# Shaping a minibinder against Campylobacter thioredoxin

The target was thioredoxin from Campylobacter: MIKKYILLVFAAAMIAGCGNSGFDKHHISLNSPKGVDTHYFPEGRRLKTDGKPYMLFFFGTSCGACVAQAPIVNEIYSEFKDKFGVYGIFGPSLGFDKDIDMVRQHHIDYDVISDKVSVDYFSKAVGGVMGVPAIFVFDGEGNLKKRFIGLTPKATLENEIKLVL

The starting design was a 75-residue minibinder: SKRVVIQKPPEPYYFPYPFYFIQYEHDELLTEDELKELLEKFKSKLGSDGSYLVIDVDDDGNPTYEKKPPSPLFQ

Predicted structure:
Amino acid sequence: MIKKYILLVFAAAMIAGCGNSGFDKHHISLNSPKGVDTHYFPEGRRLKTDGKPYMLFFFGTSCGACVAQAPIVNEIYSEFKDKFGVYGIFGPSLGFDKDIDMVRQHHIDYDVISDKVSVDYFSKAVGGVMGVPAIFVFDGEGNLKKRFIGLTPKATLENEIKLVL
Amino acid sequence: SKRVVIQKPPEPYYFPYPFYFIQYEHDELLTEDELKELLEKFKSKLGSDGSYLVIDVDDDGNPTYEKKPPSPLFQ
């Protein structure tokens, strides 16, 4: 019900007939001055980035499994970055400066987004996050293809990535 | 059989509440629906003190659990 209601809110904005930027969002990245742009399409519940297939990686503080997951995701980013997007969604924010320190301390190379508005946006777009670490894999048209809840091996992620390339 | 380790966060998080730290022992992942079923059965056994559950699911799908004291593995 909540997923359906959230989609109806987005759909209502699109039905208003405007080239409505309410579904087009810009997110501040801790790693990149360009940030990350998203485009939500209520029909089909699609969330597009730059047109490449991509993953959302949800993680948080005080989470040992997340600490184990992050370097695996970094290897995937290094291997596929020209063909596949990798976006970390970090919560709760420790404050902007501390979030940057966390990213640098853990040597994270992919974009990480941590402001509350953006984290809420992504969480709602995937229908809520029941546990972390969590990885959501999208194709280039913005269709959610696979959900991985809990620490996920690299090979499992790579197999799913290859299916969406 | 599958083994999943589930821990309730020691502090509130603002992802969908409540949410959990989830890890598997042998790369035998559970689906989201399977995890939801386990959580409905066992969430009342979880405290906010860093303790965690080791849940074993047998080949027939029958879960059992053991509660463990806080561990550095989940800190």

The site centred on two target segments, Gly128 to Pro133 and Arg147 to Pro153, flanked by patches around Cys63, Pro92 and Ser123. The binder's Tyr20 and Ile22 made backbone hydrogen bonds to these segments. An aromatic loop preceded them, and the binder's first helix lay over the target's Met130 and Ile149.

All structures and effects described here were computed, not measured. Each variant was compared with the template, meaning the best design up to that point.

## The helix and the aromatic loop

Leu35→Met lowered predicted affinity. In the binder's first helix, leucine had rested against the target's Met130 and Ile149, whereas the methionine variant could not be placed reliably. Both side chains are hydrophobic, so leucine's branched shape may have mattered.

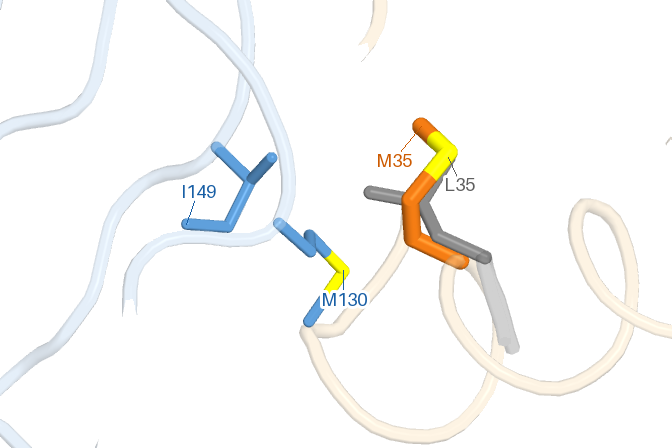
Leu35→Met beside the target's Met130 and Ile149, with the old side chain gray, the new one orange and target residues blue. Here and below, any dashes link polar atoms that lie close in one sampled model; the text goes by what most predictions agree on, which may be fewer bonds.

With Phe15→His, Phe19→Met and Leu29→Asp, predicted affinity fell sharply. Of these loop residues, Phe15 had touched the target's Phe58, Gly91, Val119 and Val132, Phe19 its Met130 to Val132, and Leu29 its Thr152. No dependable binding mode emerged. Lost hydrophobic surface is a plausible cause, though no single mutation can be blamed.

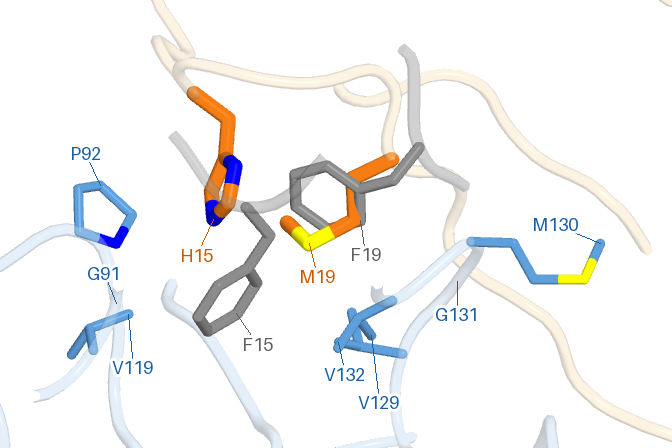
Phe15→His and Phe19→Met, laid onto the earlier design's pose, near the target's Val119, Met130 and Val132.

Tyr13→Met, Pro16→His and Phe74→Gln, all in loops, left predicted affinity about the same. Met13 still met the target's Pro92 but lost tyrosine's hydrogen bond to its Thr61 backbone, and Gln74 gave up marginal contacts. Meanwhile His16 added the target's Lys124 to an existing contact with Ser123, and the binder's Phe15 gained target Val129. Gains and losses may have cancelled, and the starting design remained the template.

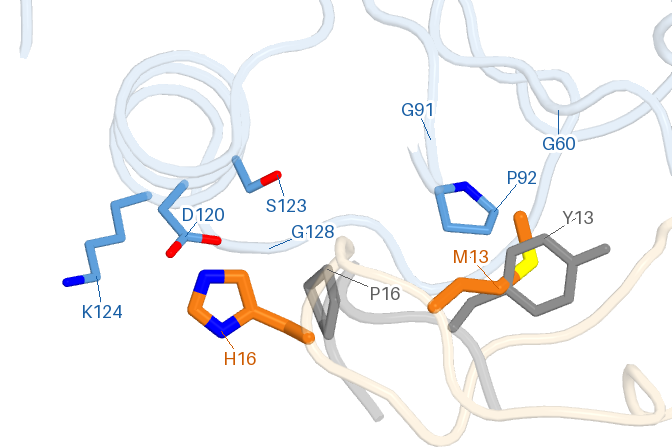
Tyr13→Met and Pro16→His with the target's Pro92, Ser123 and Lys124.

Phe19→Tyr raised predicted affinity, and this variant became the template. The ring, in the aromatic loop, stayed against the target's Met130 and Val132 but left Gly131, while the binder's Tyr13 lost its hold on target Thr61 and Pro92. The new hydroxyl had no evident partner on the target, so the contacts do not explain the gain.

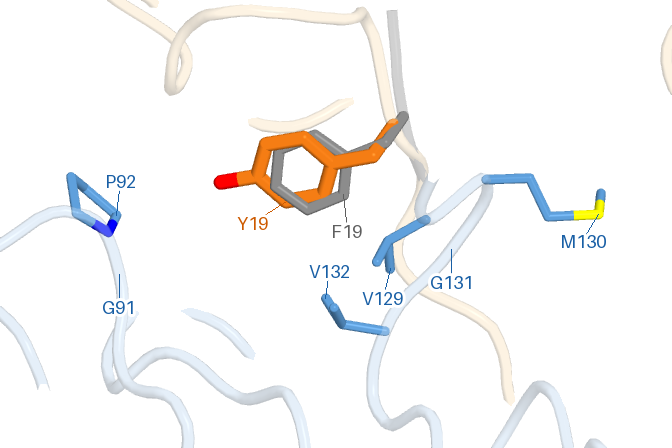
Phe19→Tyr beside the target's Met130, Gly131 and Val132.

## The second strand

Predicted affinity dropped steeply with Tyr24→Phe. This strand residue still lay against the target's Ile149 and Gly150, but could no longer hydrogen-bond to the Ile149 backbone. The binder's Leu29 also lost contact with target Thr152. Since the mutation removed only a hydroxyl, that bond probably anchored this end of the strand.

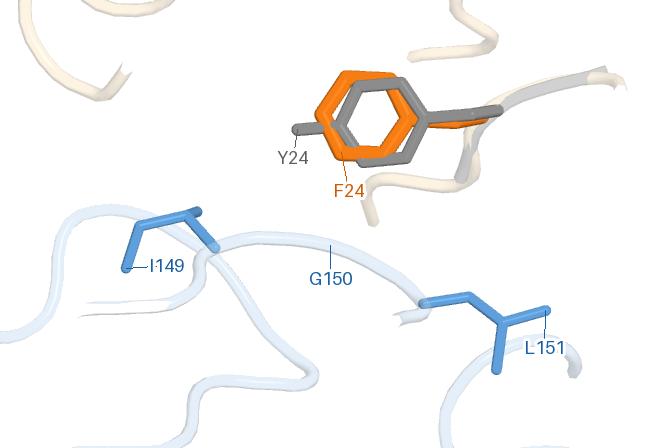
Tyr24→Phe with the target's Ile149, Gly150 and Leu151.

Ile22→Phe, Gln23→Tyr and Leu29→Ile brought a large fall in predicted affinity. Phe22 kept the backbone bonds to the target's Val132 and Leu151, but its side chain moved from Gly150 to Met130, Gly131 and Ile149. Tyr23 added target Leu151 to its Ala65 contact, and Ile29 exchanged target Thr152 and Pro153 for Phe148. The new contacts may have come at the price of a poorer fit.

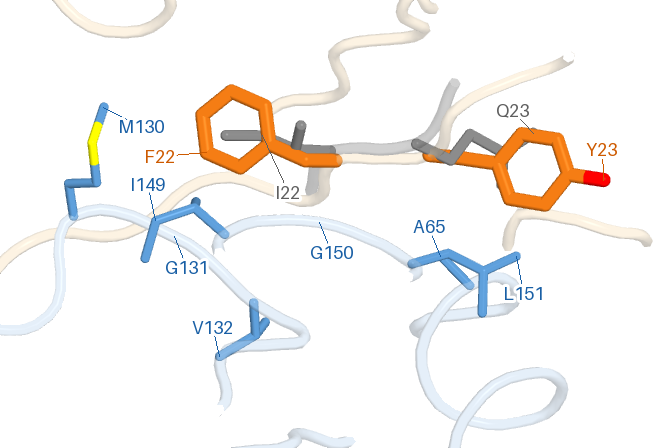
Ile22→Phe and Gln23→Tyr among the target's Ala65, Met130, Ile149 and Leu151.

## The tail, the loop and the strand

Phe74→Leu made no appreciable difference to predicted affinity and was not kept. Phenylalanine in the binder's C-terminal tail had no consistent partner, and leucine only grazed the target's Gly64, so little changed at the interface.

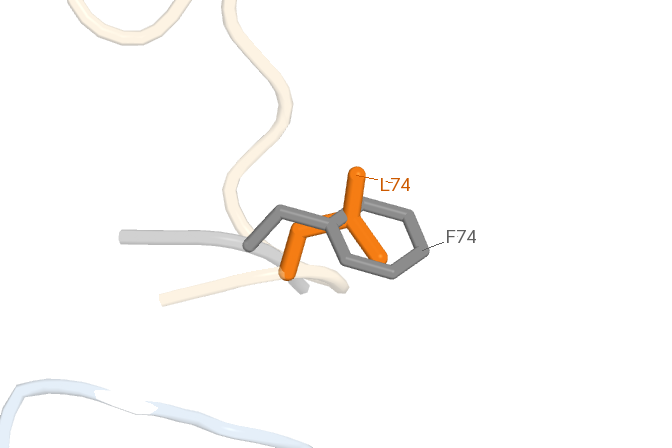
Phe74→Leu, with no target residue close enough to be drawn.

Combining Phe15→Ile, Tyr19→Glu and Leu35→Ile cut predicted affinity severely, and the variant's position on the target was uncertain. Phe15 had no stable contact in this template, but Tyr19 had covered the target's Met130 and Val132, and Leu35 its Met130 and Ile149. A carboxylate would be costly to bury on that nonpolar surface, although either isoleucine could also have contributed.

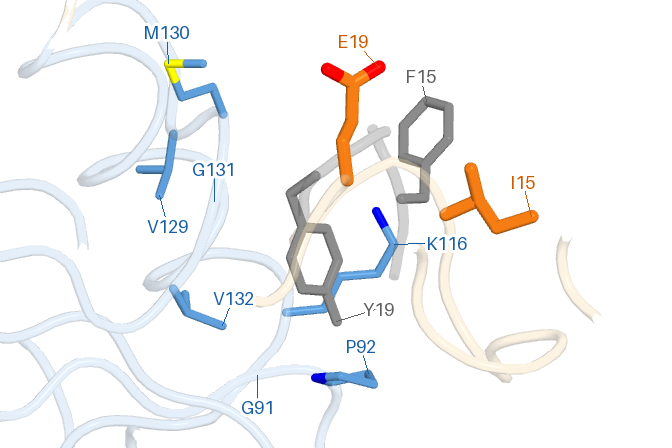
Phe15→Ile and Tyr19→Glu near the target's Pro92, Met130 and Val132.

Predicted affinity fell far below the template's with Tyr20→His, Phe21→Leu and Ile22→Phe. The original stretch had made backbone bonds to the target's Met130, Val132 and Leu151, with the Phe21 ring against target Ser62, Cys63 and Val132. The variant had no trustworthy placement. Side chains help hold a backbone in register, so these replacements may have unsettled the pairing.

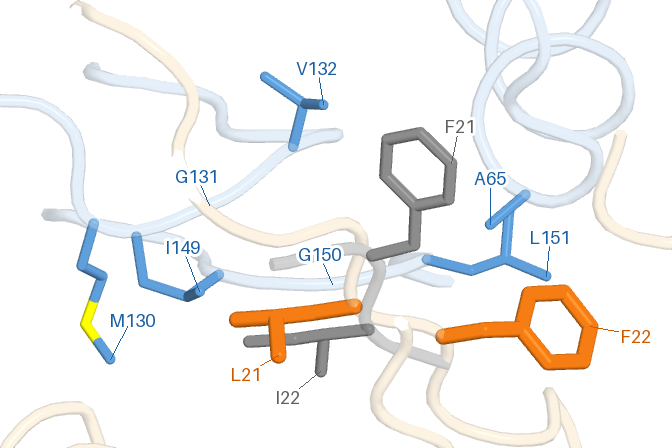
Phe21→Leu and Ile22→Phe with the target's Ala65, Val132 and Gly150.

Phe15→Tyr, Phe21→Tyr and Ile22→Phe together reduced predicted affinity. Tyr15 reached the target's Ser123, Lys124 and Gly128 and made a backbone bond to its Val129, while Tyr21 kept phenylalanine's partners. Phe22 again shifted onto target Met130, Gly131 and Ile149, this time losing the backbone bond to Leu151. The loop's new contacts may have partly offset a disturbed strand.

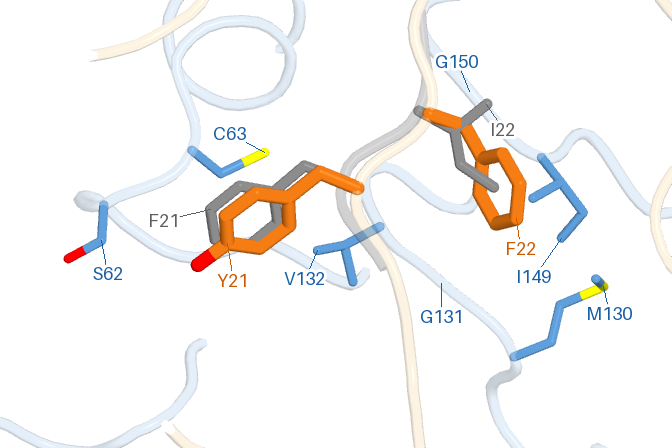
Ile22→Phe and Phe21→Tyr beside the target's Ser62, Cys63, Val132 and Ile149.

## The helix face and the C-terminus

With Leu39→Phe, predicted affinity went down. Leucine in the first helix had only brushed the target's Met130, and phenylalanine made fuller contact. That alone does not explain the loss, though the ring may have crowded a methionine already surrounded by the binder's Tyr19, Leu35 and Lys36.

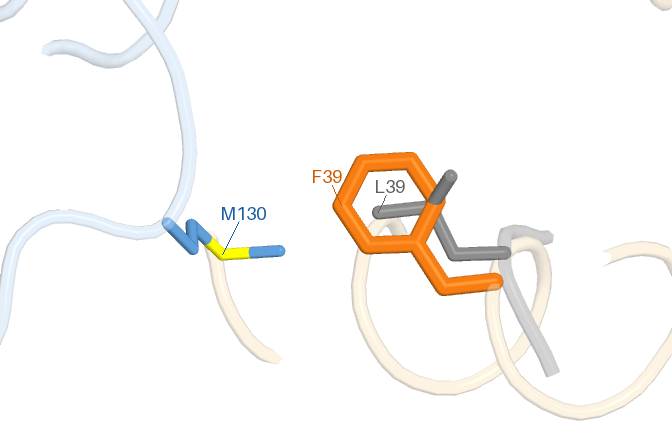
Leu39→Phe next to the target's Met130.

Leu35→Thr, Lys36→Asp and Gln75→Thr sent predicted affinity sharply down, leaving no reliable model of the complex. Leu35 and Lys36 had both leaned on the target's Met130, Leu35 also on its Ile149, whereas Gln75 had merely skimmed its Ser62 and Gly64. Shorter, polar replacements probably stripped nonpolar cover from the helix face, including that supplied by lysine's long aliphatic stem.

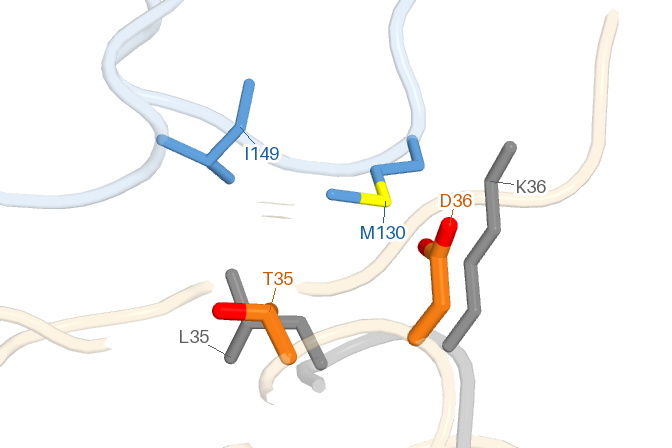
Leu35→Thr and Lys36→Asp with the target's Met130 and Ile149.

Predicted affinity held roughly steady with Gln75→Arg, and the template stayed as it was. The terminal residue remained at the fringe of the target's Gly64. The binder's Glu11 gained a hydrogen bond to target Ser62, with no evident net benefit.

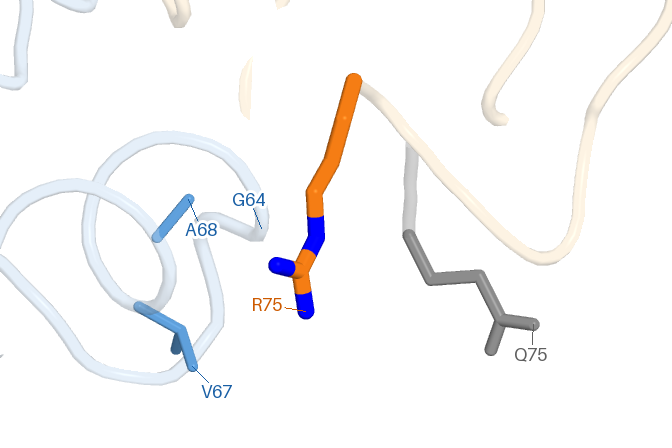
Gln75→Arg, with the old binder laid onto the new pose, near the target's Gly64, Val67 and Ala68.

Glu32→Met caused predicted affinity to fall. Glutamate in the first helix had touched the target's Met130 and Ile149 and formed a salt bridge with its Arg147. Methionine lay against Met130 and Arg147 but could not pair with the charge. New contacts from the binder's Phe15, Ile22 and Leu29 did not make up the difference, which suggests that the salt bridge was valuable.

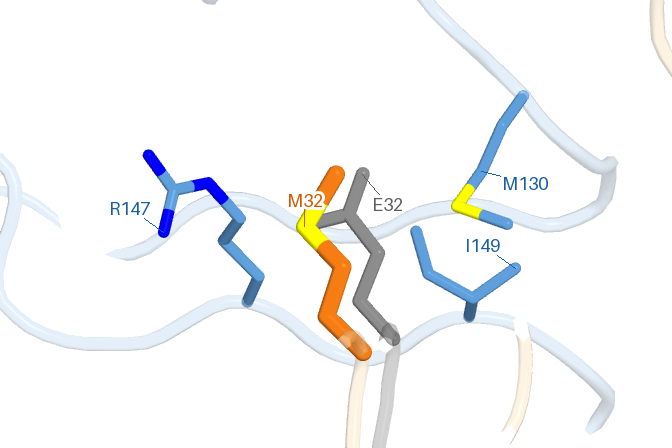
Glu32→Met beside the target's Met130, Arg147 and Ile149.

## The centre of the strand

On its own, Ile22→Phe lowered predicted affinity greatly. The side chain left the target's Gly150 for Met130, Gly131 and Ile149, and the backbone kept its bond to target Val132 but lost the one to Leu151. Compact, β-branched isoleucine suits a strand, and the ring was probably too bulky for so close an approach. This mutation may therefore have burdened the earlier combinations containing it, although one kept both bonds, so the broken bond cannot be the whole explanation.

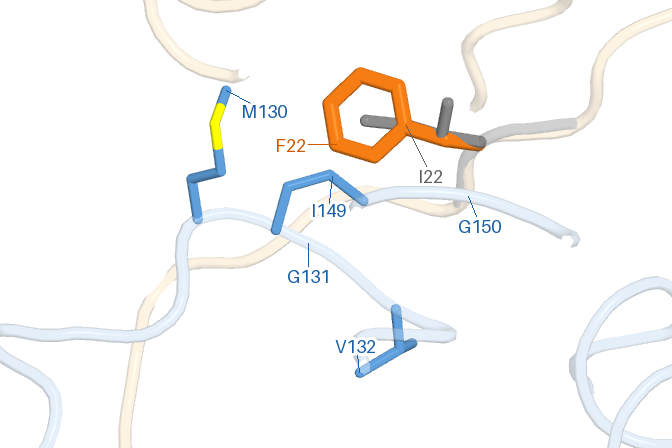
Ile22→Phe among the target's Met130, Gly131, Val132, Ile149 and Gly150.

Pro16→Arg, Ile22→Thr and Leu39→Phe produced a steep decline in predicted affinity, with no convincing docked arrangement. Pro16 and Leu39 had made only glancing contacts with the target's Asp120 and Met130, respectively, while Ile22 had sat against its Gly150. Threonine keeps the β-branch but offers less hydrophobic surface. Its share is uncertain, especially as Leu39→Phe had been unfavorable alone.

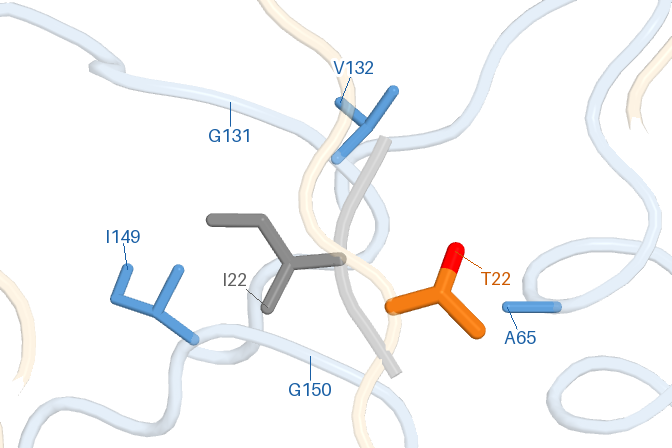
Ile22→Thr with the target's Val132, Ile149 and Gly150.

## The loop and tail at the rim

With Pro16→His, Asp56→Glu and Phe74→Leu, predicted affinity rose sharply, and all three mutations entered the template. Where proline had hardly reached the target's Asp120, His16 settled against its Ser123 and Lys124. Position 74, previously unengaged, made a backbone hydrogen bond to target Gly64, while position 56 in the third strand still had no consistent target contact. The binder's Phe15 gained a backbone bond and packing with target Val129, and Glu11 met target Pro92.

Removing proline may have let the loop reshape itself. However, Pro16→His had appeared in a neutral combination and Phe74→Leu had been neutral alone, so the credit belongs to the set.

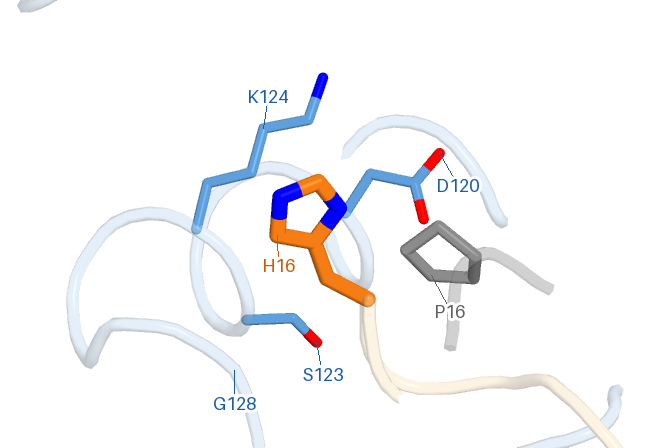
Pro16→His near the target's Asp120, Ser123, Lys124 and Gly128.

With Phe15→Ala, His16→Ser and Leu74→Arg, predicted affinity fell. Phe15 had nestled among the target's Phe58, Gly91, Val119, Val129 and Val132, whereas alanine made only faint contacts and lacked the backbone bond to Val129. Ser16 hydrogen-bonded to target Ser123 and Val129, but Arg74 lost the bond to target Gly64. Elsewhere in the binder, Tyr13 gained contacts while Glu11 and Tyr17 lost some. The new polar bonds apparently could not replace the aromatic packing and tail contact.

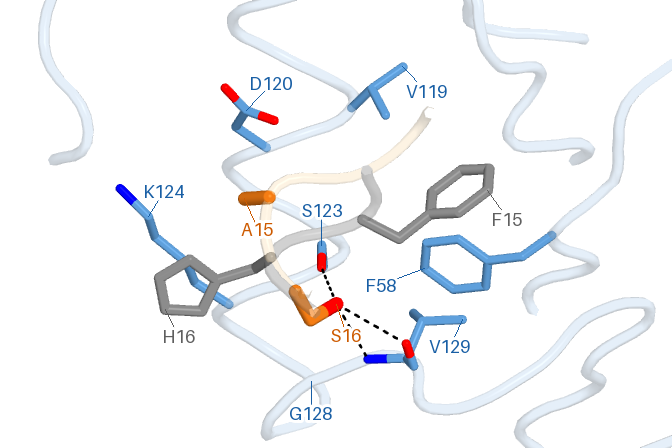
Phe15→Ala and His16→Ser with the target's Phe58, Val119, Ser123 and Val129.

## The whole interface

The best design carried Pro16→His, Phe19→Tyr, Asp56→Glu and Phe74→Leu, and its predicted affinity was far above that of the start, with a confidently modelled interface.

Its sequence was: SKRVVIQKPPEPYYFHYPYYFIQYEHDELLTEDELKELLEKFKSKLGSDGSYLVIEVDDDGNPTYEKKPPSPLLQ

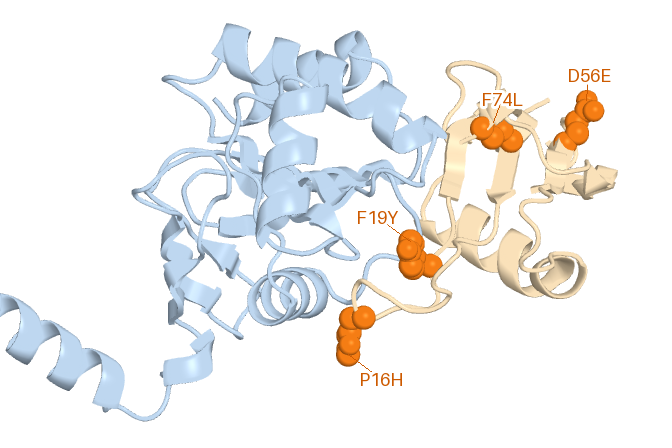
The whole final complex, with the target pale blue, the binder pale orange and side chains that differ from the start as orange spheres.

The predictions favor a binder whose backbone at positions 20 and 22 pairs with the target's Met130, Val132 and Leu151. Along that stretch, they favor compact, hydrophobic isoleucine at 22 and tyrosine at 24, whose hydroxyl reaches the target's Ile149 backbone. Phenylalanine at 21 covers target Ser62 and Cys63, though it was never changed alone. Around the target's Met130, the preferred binder residues are tyrosine at 19, leucine at 35 and glutamate at 32, the last paired with target Arg147.

On the less direct evidence of combined mutations, they also favor phenylalanine at 15 in the hydrophobic patch by target Phe58, histidine at 16 against target Ser123 and Lys124, a long side chain at 36, and a tail whose backbone meets target Gly64. They argue against phenylalanine at 22 or 39, losing the hydroxyl at 24 or the charge at 32, and, more tentatively, short polar or acidic replacements at 19, 35 and 36.